# Design review of an antibody Fv against a DUF4160 protein

A tryptophan on a glutamate-rich helical face was the landmark of the site on this target, a DUF4160 domain-containing protein from Betaproteobacteria. All structures and binding effects described here were predicted, not measured.

Target sequence: MDSAIYRFKGFRIALFYGDHPPPHVHLLGPGVKVLIEVESAKVKGRCDPKTLAEARAWIAAHQAEVMEIWQQRGAKR

Starting design: VH: QVHLVQSGSELKKPGASVKVSCKASGYTFTNYPIKWVRQAPGQGLEWMGWINPQIGRPAYAQGFTGRFVFSLDTSVDTAFLEISSLKTEDTGIYYCATALYDPSEDPNDVGNVEEVWGRGTLVTVSS VL: QSVLTQPPSASGTPGQSVNISCSGSSSNIGSHQVYWYQQLPGTAPKLLIYRNTYRASGVPDRFSGSKSDTSASLAISGLRSEDEADYYCATFDSSRGTALFGGGTKLTVL

Predicted structure:
């Protein structure tokens, strides 16, 4: 089940259906499994700084769009 | 060097259709969502929605879920807005925009953000 | 009737400061990040502020944003005649599931 909303350099940012608040995405790739909160940019997990920087910047640049996807796919009440 | 070049003004009658183009250059088109914003004459900005080349469905704001269709042609790096069954209230300037970013490895900094906007396409619907 | 309420107009003299308010609710400004746009006459909007307080690339530091509770404010210090424009706040609204713009504020520099 591929829920990717952005791909770069063999990594992807994924928004899973029915995921828990607060709004967050998953950064996934070779040896990488990281949670990034959409609004706060807080990170859970370990990732190469350059890869993480790309993901965090993309999310910040497109935050409203990511939040719209989150609302469509994300948390049940 | 990054540009969004929109198609020229359109004059249409009620009931017709229009297709506005937004051609991107200077960046990797498929990496960035395109948003659409309407501005009626003398009025404020209205969020219409967006389309992301990497997901299969555009998202429309409330009020834009009927006659408005966003689409892409990635072979020519172009986004489109099609409006069918035009009404006089559809008269306005239609903007496309995207956001670019400059990443930062500093964990306290998400980097810099810049938006690139097309100059807008005036659509006039008049009988 | 914009969901994000801005004063329809504001004014100031060169060199002074002006604040433009944006009032919302817990479903938008109270929970989500605020953006500010400048629209000079006859031009496309330009992003000034993203994520409440950060200036977009190339935006002078005399523009600053803030937010408290369900309200946001754009401050412009050292006001210049080229600042005469329309200003819009924007944010995501979770009750509607979409981004919204405020109604806009026409700033006049006298």
């Amino acid at each position: 089940m591929d829920s990717a909303i952005y791909r770069f350099k063999g990594f992807r940012i994924a928004l899973f259906y029915g995921d828990h608040p607060p709004p967050h995405v998953h950064l996934l790739g070779p040896g990488v499994k990281v949670l990034i909160e959409v609004e706060s940019a807080k990170v859970k997990g370990r990732c190469d700084p350059k890869t993480l920087a790309e993901a965090r910047a993309w999310i910040a640049a497109h935050q409203a769009e990511v939040m719209e996807i989150w609302q469509q796919r994300g948390a049940k009440r | 060097q990054v540009h969004l070049v929109q198609s020229g003004s359109e004059l249409k009658k009620p009931g017709a259709s229009v297709k506005v183009s937004c051609k991107a250059s200077g960046y990797t088109f498929t990496n960035y969502p395109i948003k659409w914003v309407r501005q009626a004459p003398g009025q404020g900005l209205e969020w219409m929605g967006w389309i992301n080349p990497q997901i299969g469905r555009p998202a429309y704001a409330q009020g834009f879920t009927g006659r408005f269709v966003f689409s892409l042609d990635t072979s020519v790096d172009t986004a489109f807005l099609e409006i069918s069954s035009l009404k006089t209230e559809d008269t306005g300037i239609y903007y496309c925009a995207t956001a670019l970013y400059d990443p930062s490895e500093d964990p306290n900094d998400v980097g810099n953000v810049e938006e690139v906007w097309g100059r807008g396409t005036l659509v006039t619907v008049s009988s | 009737q914009s969901v994000l309420t801005q004063p329809p107009s504001a004014s100031g003299t060169p060199g002074q400061s002006v604040n433009i308010s944006c009032s919302g609710s817990s479903s938008n400004i109270g929970s989500h990040q605020v953006y500010w746009y400048q629209q000079l006459p006859g031009t496309a909007p330009k992003l000034l502020i993203y994520r409440n307080t950060y200036r977009a690339s190339g935006v002078p530091d005399r523009f600053s944003g803030s937010k408290s509770d369900t309200s946001a404010s754009l401050a412009i210090s050292g006001l210049r005649s080229e600042d005469e424009a329309d200003y819009y706040c924007a944010t995501f609204d979770s009750s509607r599931g979409t981004a919204l713009f405020g109604g806009g504020t026409k700033l006049t520099v006298l």

The prefixes H: and L: mark the binder's heavy and light chains, and target residues have no prefix. Numbering is sequential along each chain.

1. Computed against the starting design, the first incumbent, L:threonine 98 to tyrosine was flat for binding. The threonine had hydrogen-bonded to Glu68, whereas the tyrosine rested against it and H:Trp47 lost its packing there. The exchange apparently gained nothing and was dropped.

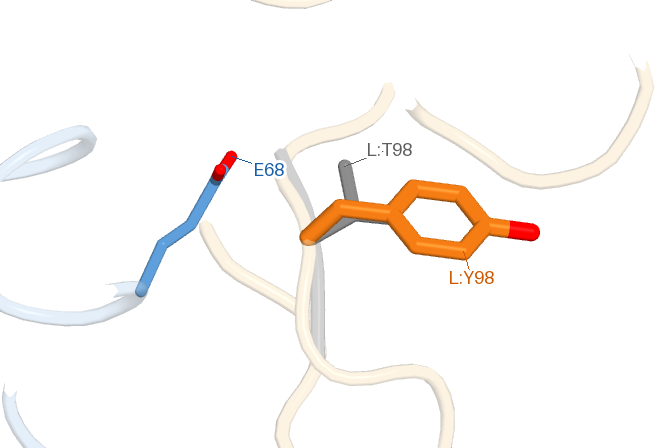
L:threonine 98 to tyrosine beside Glu68, with the old side chain gray, the new one orange and the target blue. Throughout, dashed lines are the polar contacts of just the one model drawn; some don't hold up in repeat predictions, and the text doesn't count them.

2. Once H:asparagine 31 to aspartate was introduced, the predicted interaction stayed about the same. The similarly shaped aspartate kept the contact with Tyr6 and the hydrogen bond from its backbone to Trp58, neither of which required a side-chain amide. The incumbent stood.

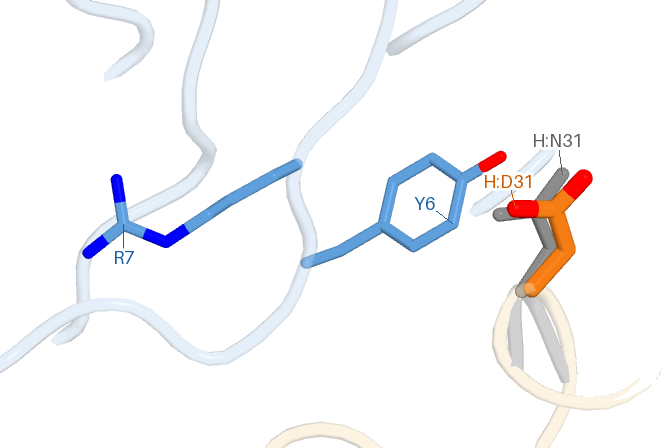
H:asparagine 31 to aspartate, with Tyr6 and Arg7.

3. The mutant combining H:tyrosine 32 to tryptophan, H:serine 104 to arginine and L:alanine 99 to glycine was predicted to bind far more weakly than the incumbent. H:Trp32 lost the tyrosine's contact with His62, and neighbouring H:Asn31 let go of Tyr6 and Trp58. H:Arg104 still only grazed Ala53, and L:Gly99 kept the backbone bond to Glu68. The bulkier ring was therefore the likeliest cause, though it was not tested alone.

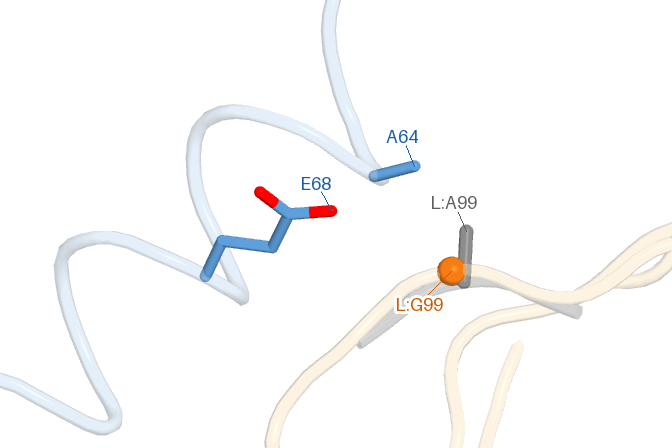
L:alanine 99 to glycine, with Ala64 and Glu68.

4. With H:proline 33 to phenylalanine in place, modelled binding was stronger than for the incumbent. Proline had touched Trp58 and His62, and the phenyl ring kept both while reaching Glu65 and Ile69. Covering more of this surface apparently outweighed losing the H:Tyr101 bond to Tyr6 and the H:Pro103 contacts with Glu54 and Ala57. This mutant became the incumbent.

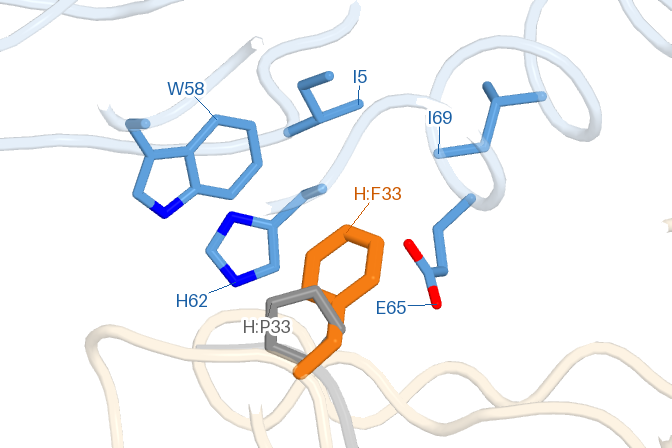
H:proline 33 to phenylalanine among Ile5, Trp58, His62, Glu65 and Ile69.

5. According to the model, L:glutamine 33 to asparagine likely diminished binding greatly. The glutamine had formed backbone-mediated hydrogen bonds with Glu39 and lain against Glu39 and Gln63. The mutant could not be placed reliably on the target, so its contacts offered no explanation, and it was set aside.

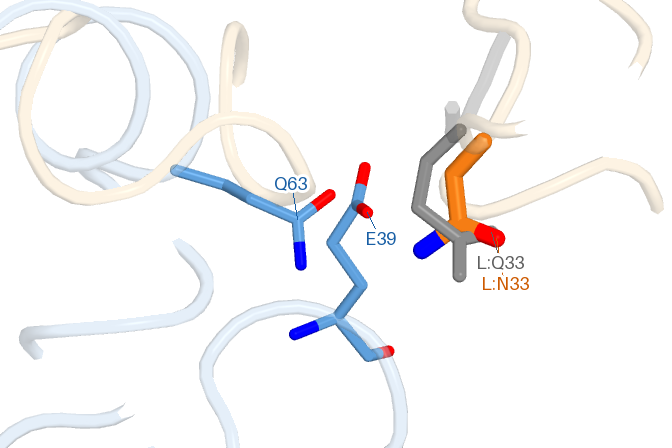
L:glutamine 33 to asparagine, overlaid on the earlier design's pose, with Glu39 and Gln63.

6. L:histidine 32 to tyrosine seemed neutral for predicted binding. The histidine's hydrogen bond and packing with Glu39 gave way to contact with Met67, while H:Tyr101 and H:Pro103 recovered what they had lost in mutant 4. Gains and losses may have cancelled, and the histidine stayed.

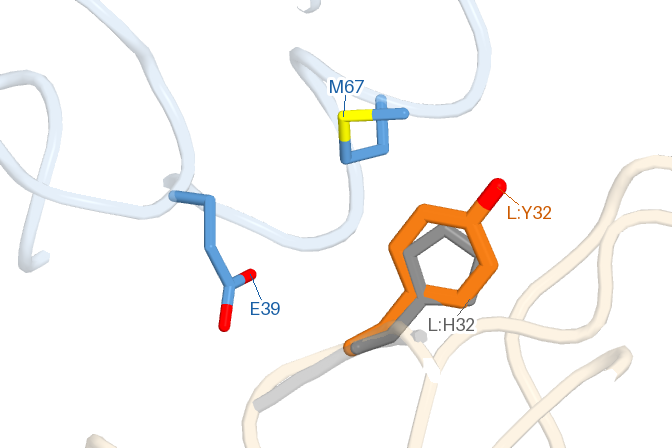
L:histidine 32 to tyrosine, with Glu39 and Met67.

7. Computed against the incumbent, H:aspartate 102 to lysine with L:glutamine 33 to asparagine was positive for binding. The shorter amide kept the glutamine's contacts and added a hydrogen bond to Gln63. H:Trp47 reached Ala64, and H:Pro103 regained Glu54 and Ala57. Since the asparagine alone had fared badly, the lysine made the difference, yet neither it nor the aspartate touched the target steadily. The charge reversal may have suited the acidic face or altered the loop. Both mutations were carried forward.

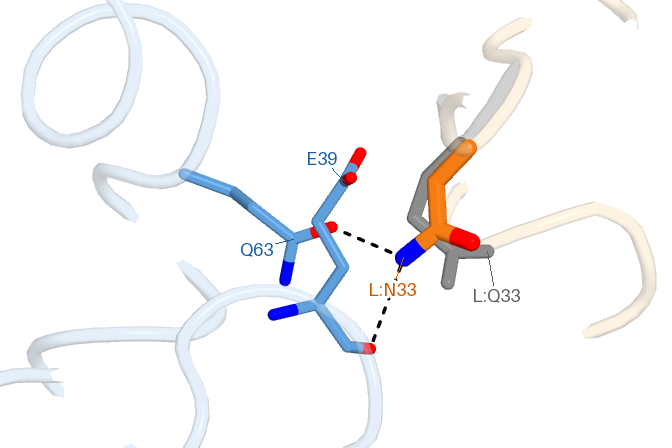
L:glutamine 33 to asparagine, with Glu39 and Gln63.

8. Once H:alanine 59, H:proline 103 and L:threonine 98 were all changed to aspartate, the predicted interaction weakened sharply. H:Asp59 bonded to Gln72, but both it and L:Asp98 put negative charge near Glu68, which lost its bond to the threonine. H:Asp103 gave up the proline's packing on Ala53, Glu54 and Ala57, and H:Tyr101 lost Glu54 and Trp58. Repulsion and lost packing were both plausible causes and could not be separated.

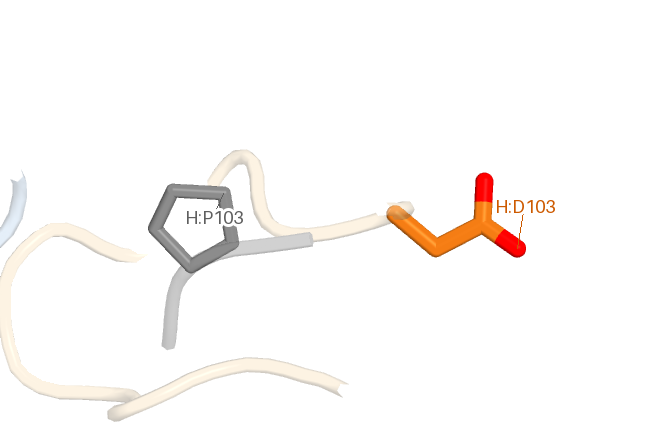
H:proline 103 to aspartate, with the old binder overlaid on the new pose and no target residue near enough to draw.

9. The mutant pairing H:glutamine 54 to phenylalanine with H:tyrosine 101 to proline was predicted to bind more weakly than the incumbent. H:Phe54 spread along Ala4 to Arg7 but lost the bond to the Arg7 backbone. H:Pro101 kept Ala57, Trp58 and Ala61 but lost Glu54, and H:Trp47 stopped bonding to Glu68. The added packing seemingly did not repay the lost polar contacts.

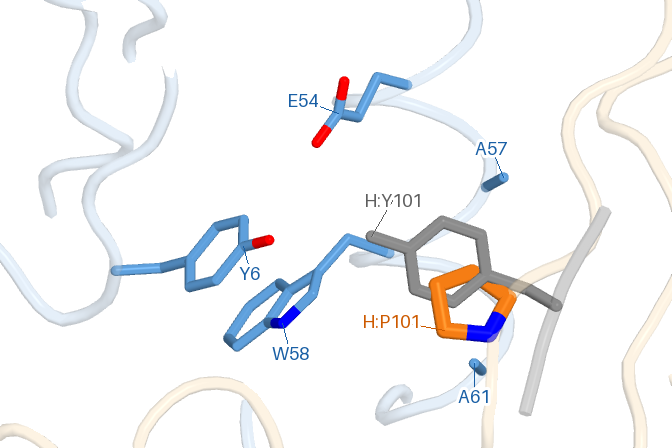
H:tyrosine 101 to proline, with Tyr6, Glu54, Ala57, Trp58 and Ala61.

10. With H:glutamate 105 to serine and L:asparagine 33 to lysine in place, expected binding roughly matched the incumbent's. The serine lost touch with Pro49 and Lys50. The lysine still bonded to the Glu39 backbone and lay against Glu39 and Gln63, but formed no salt bridge and lost the bond to Gln63. A new bond from L:Arg51 to Gln63 may have compensated. Neither mutation was kept.

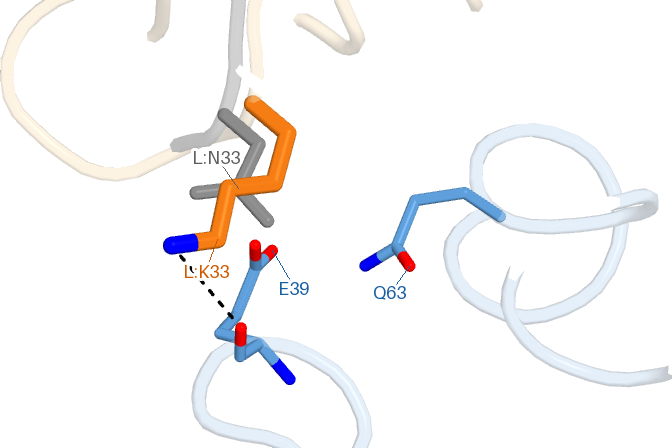
L:asparagine 33 to lysine, with Glu39 and Gln63.

11. According to the model, H:phenylalanine 33 to leucine, H:proline 103 to aspartate and L:glycine 97 to aspartate together likely cut binding severely. The leucine fell short of Ile69, H:Asp103 again made no stable contact, and H:Tyr101 came away from Trp58 and Ala61. L:Asp97 gained a hydrogen bond to Gln71 and a salt bridge with Lys76, apparently too little to offset the lost packing.

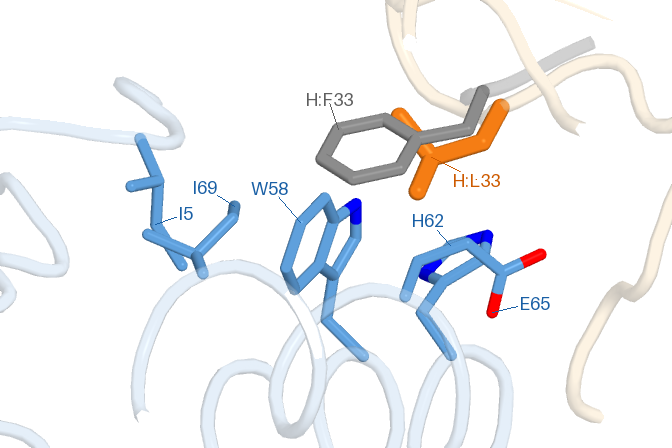
H:phenylalanine 33 to leucine among Ile5, Trp58, His62, Glu65 and Ile69.

12. L:serine 94 to arginine seemed neutral in the prediction. Both residues bonded to Gln71 through their own backbone, which probably explained why the side chain mattered little. The incumbent was retained.

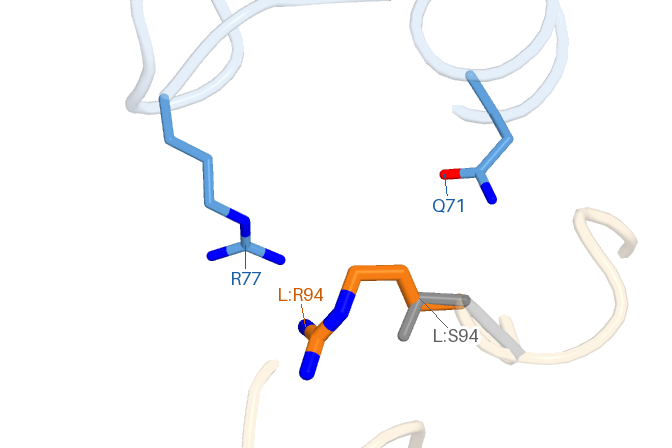
L:serine 94 to arginine, with Gln71 and Arg77.

13. Computed against the incumbent, the combination of H:asparagine 31 to arginine, H:phenylalanine 33 to alanine and L:phenylalanine 92 to aspartate was strongly negative for binding. The arginine traded Tyr6 and Trp58 for a salt bridge with Glu54, and the alanine merely brushed His62. L:Asp92 kept Met67, lost Glu68 and Gln71, and brought negative charge close to Glu39. Removing both aromatic rings probably hollowed out the interface, although no mutation was isolated.

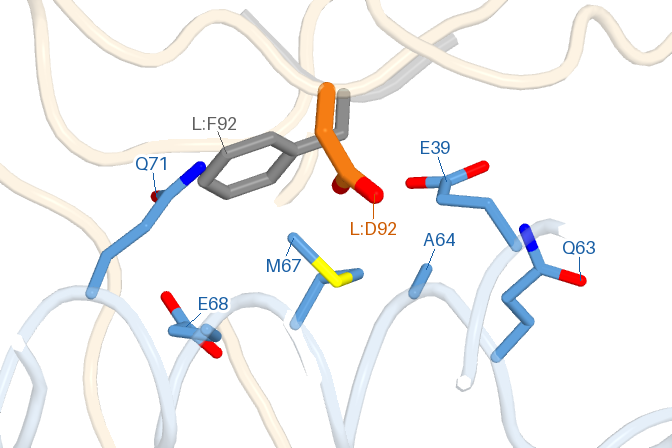
L:phenylalanine 92 to aspartate, with Glu39, Met67, Glu68 and Gln71.

14. Once H:tyrosine 32 to leucine, H:tyrosine 101 to serine and H:proline 103 to phenylalanine were introduced, the modelled interaction was little altered. The leucine still touched His62. The serine lost Glu54 and Trp58 but lay against Ala57, Ala60 and Ala61, while H:Phe103 left Glu54 and extended to Ala41, Arg56 and Ala60. One ring may have made up for the other. None of these mutations was carried forward.

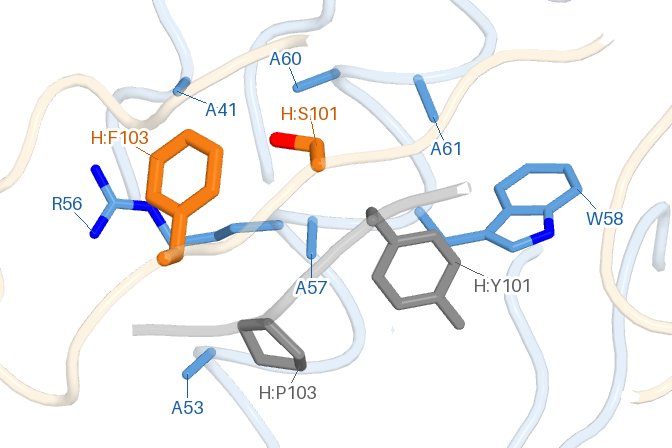
H:tyrosine 101 to serine and H:proline 103 to phenylalanine, with Ala41, Ala53, Arg56, Ala57, Trp58, Ala60 and Ala61.

15. The mutant with H:tyrosine 32 to serine, L:tyrosine 35 to threonine and L:serine 94 to arginine was predicted to bind more tightly than the incumbent. H:Ser32 replaced packing on His62 with a hydrogen bond, and H:Asn31 and H:Tyr101 gained bonds to Tyr6. L:Thr35 gave up the tyrosine's hold on Gln63, against which L:Arg51 now packed. L:Arg94 kept the backbone bond to Gln71 and had been neutral alone, so the gain probably involved one or both tyrosine replacements. This mutant became the incumbent.

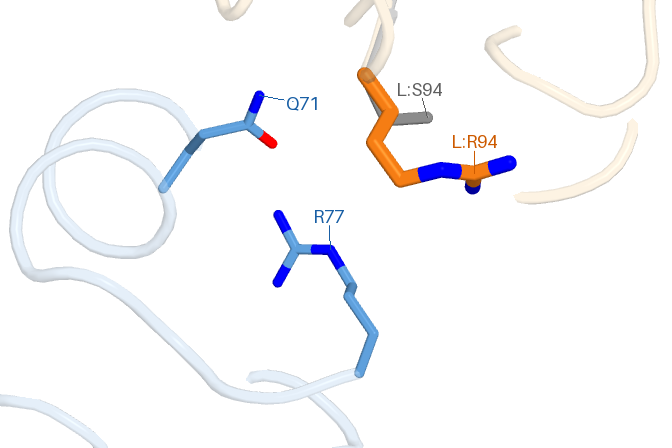
L:serine 94 to arginine beside Gln71 and Arg77.

16. With H:serine 104 to isoleucine in place, predicted binding was about the same as for the incumbent. Both residues only skimmed Ala53, so the larger hydrophobic side chain presumably found little to bury against. The serine stayed.

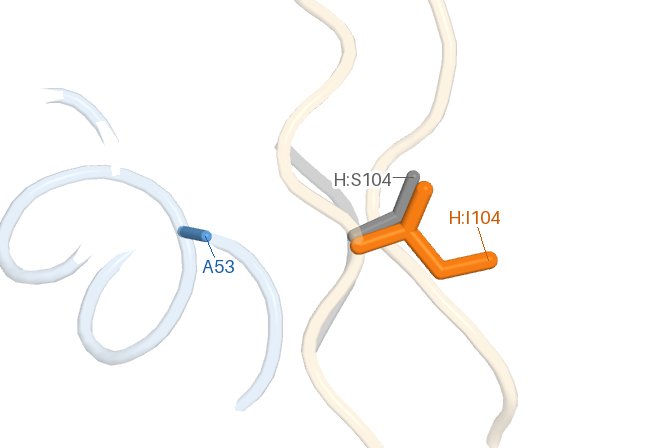
H:serine 104 to isoleucine, with Ala53.

Mutant 15 was the best design overall, with a confidently modelled interface and far better predicted binding than the start. It carried H:Ser32, H:Phe33, H:Lys102, L:Asn33, L:Thr35 and L:Arg94.

Final design: VH: QVHLVQSGSELKKPGASVKVSCKASGYTFTNSFIKWVRQAPGQGLEWMGWINPQIGRPAYAQGFTGRFVFSLDTSVDTAFLEISSLKTEDTGIYYCATALYKPSEDPNDVGNVEEVWGRGTLVTVSS VL: QSVLTQPPSASGTPGQSVNISCSGSSSNIGSHNVTWYQQLPGTAPKLLIYRNTYRASGVPDRFSGSKSDTSASLAISGLRSEDEADYYCATFDRSRGTALFGGGTKLTVL

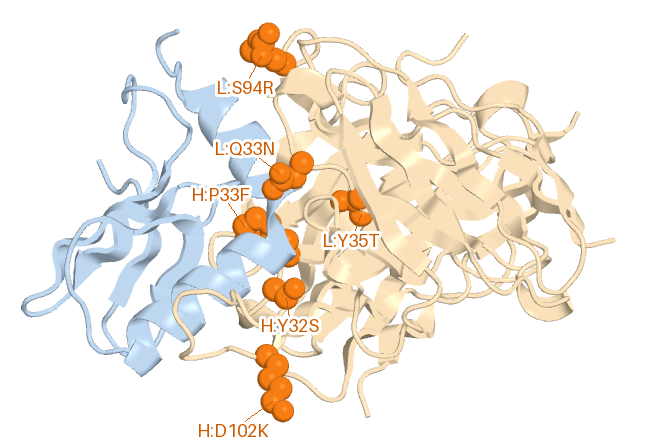
The final complex, with the target pale blue, the binder pale orange and side chains that differ from the start as orange spheres.

The predictions favored aromatic cover of the target's helical face. The clearest case was H:Phe33 over Trp58, His62 and Glu65. Alongside it, H:Tyr101 covered Glu54, Ala57, Trp58 and Ala61, L:Phe92 covered Met67, Glu68 and Gln71, and a nonpolar residue suited H:103. They also favored neutral hydrogen-bond partners: H:Trp47, H:Trp50 and L:Thr98 at Glu68, amides along Ile5 to Arg7, and, within combined mutations, H:Ser32 at His62 and L:Asn33 at Glu39 and Gln63. That asparagine was favored only together with H:Lys102.

Single substitutions at H:31, H:104, L:32, L:94 and L:98 made little predicted difference. The features to avoid, all inferred from combined mutations, were added carboxylates near Glu68 or Glu39, aspartate at H:103, tryptophan at H:32, and smaller side chains in place of H:Phe33 or L:Phe92. New salt bridges did not rescue mutants that had lost the central packing.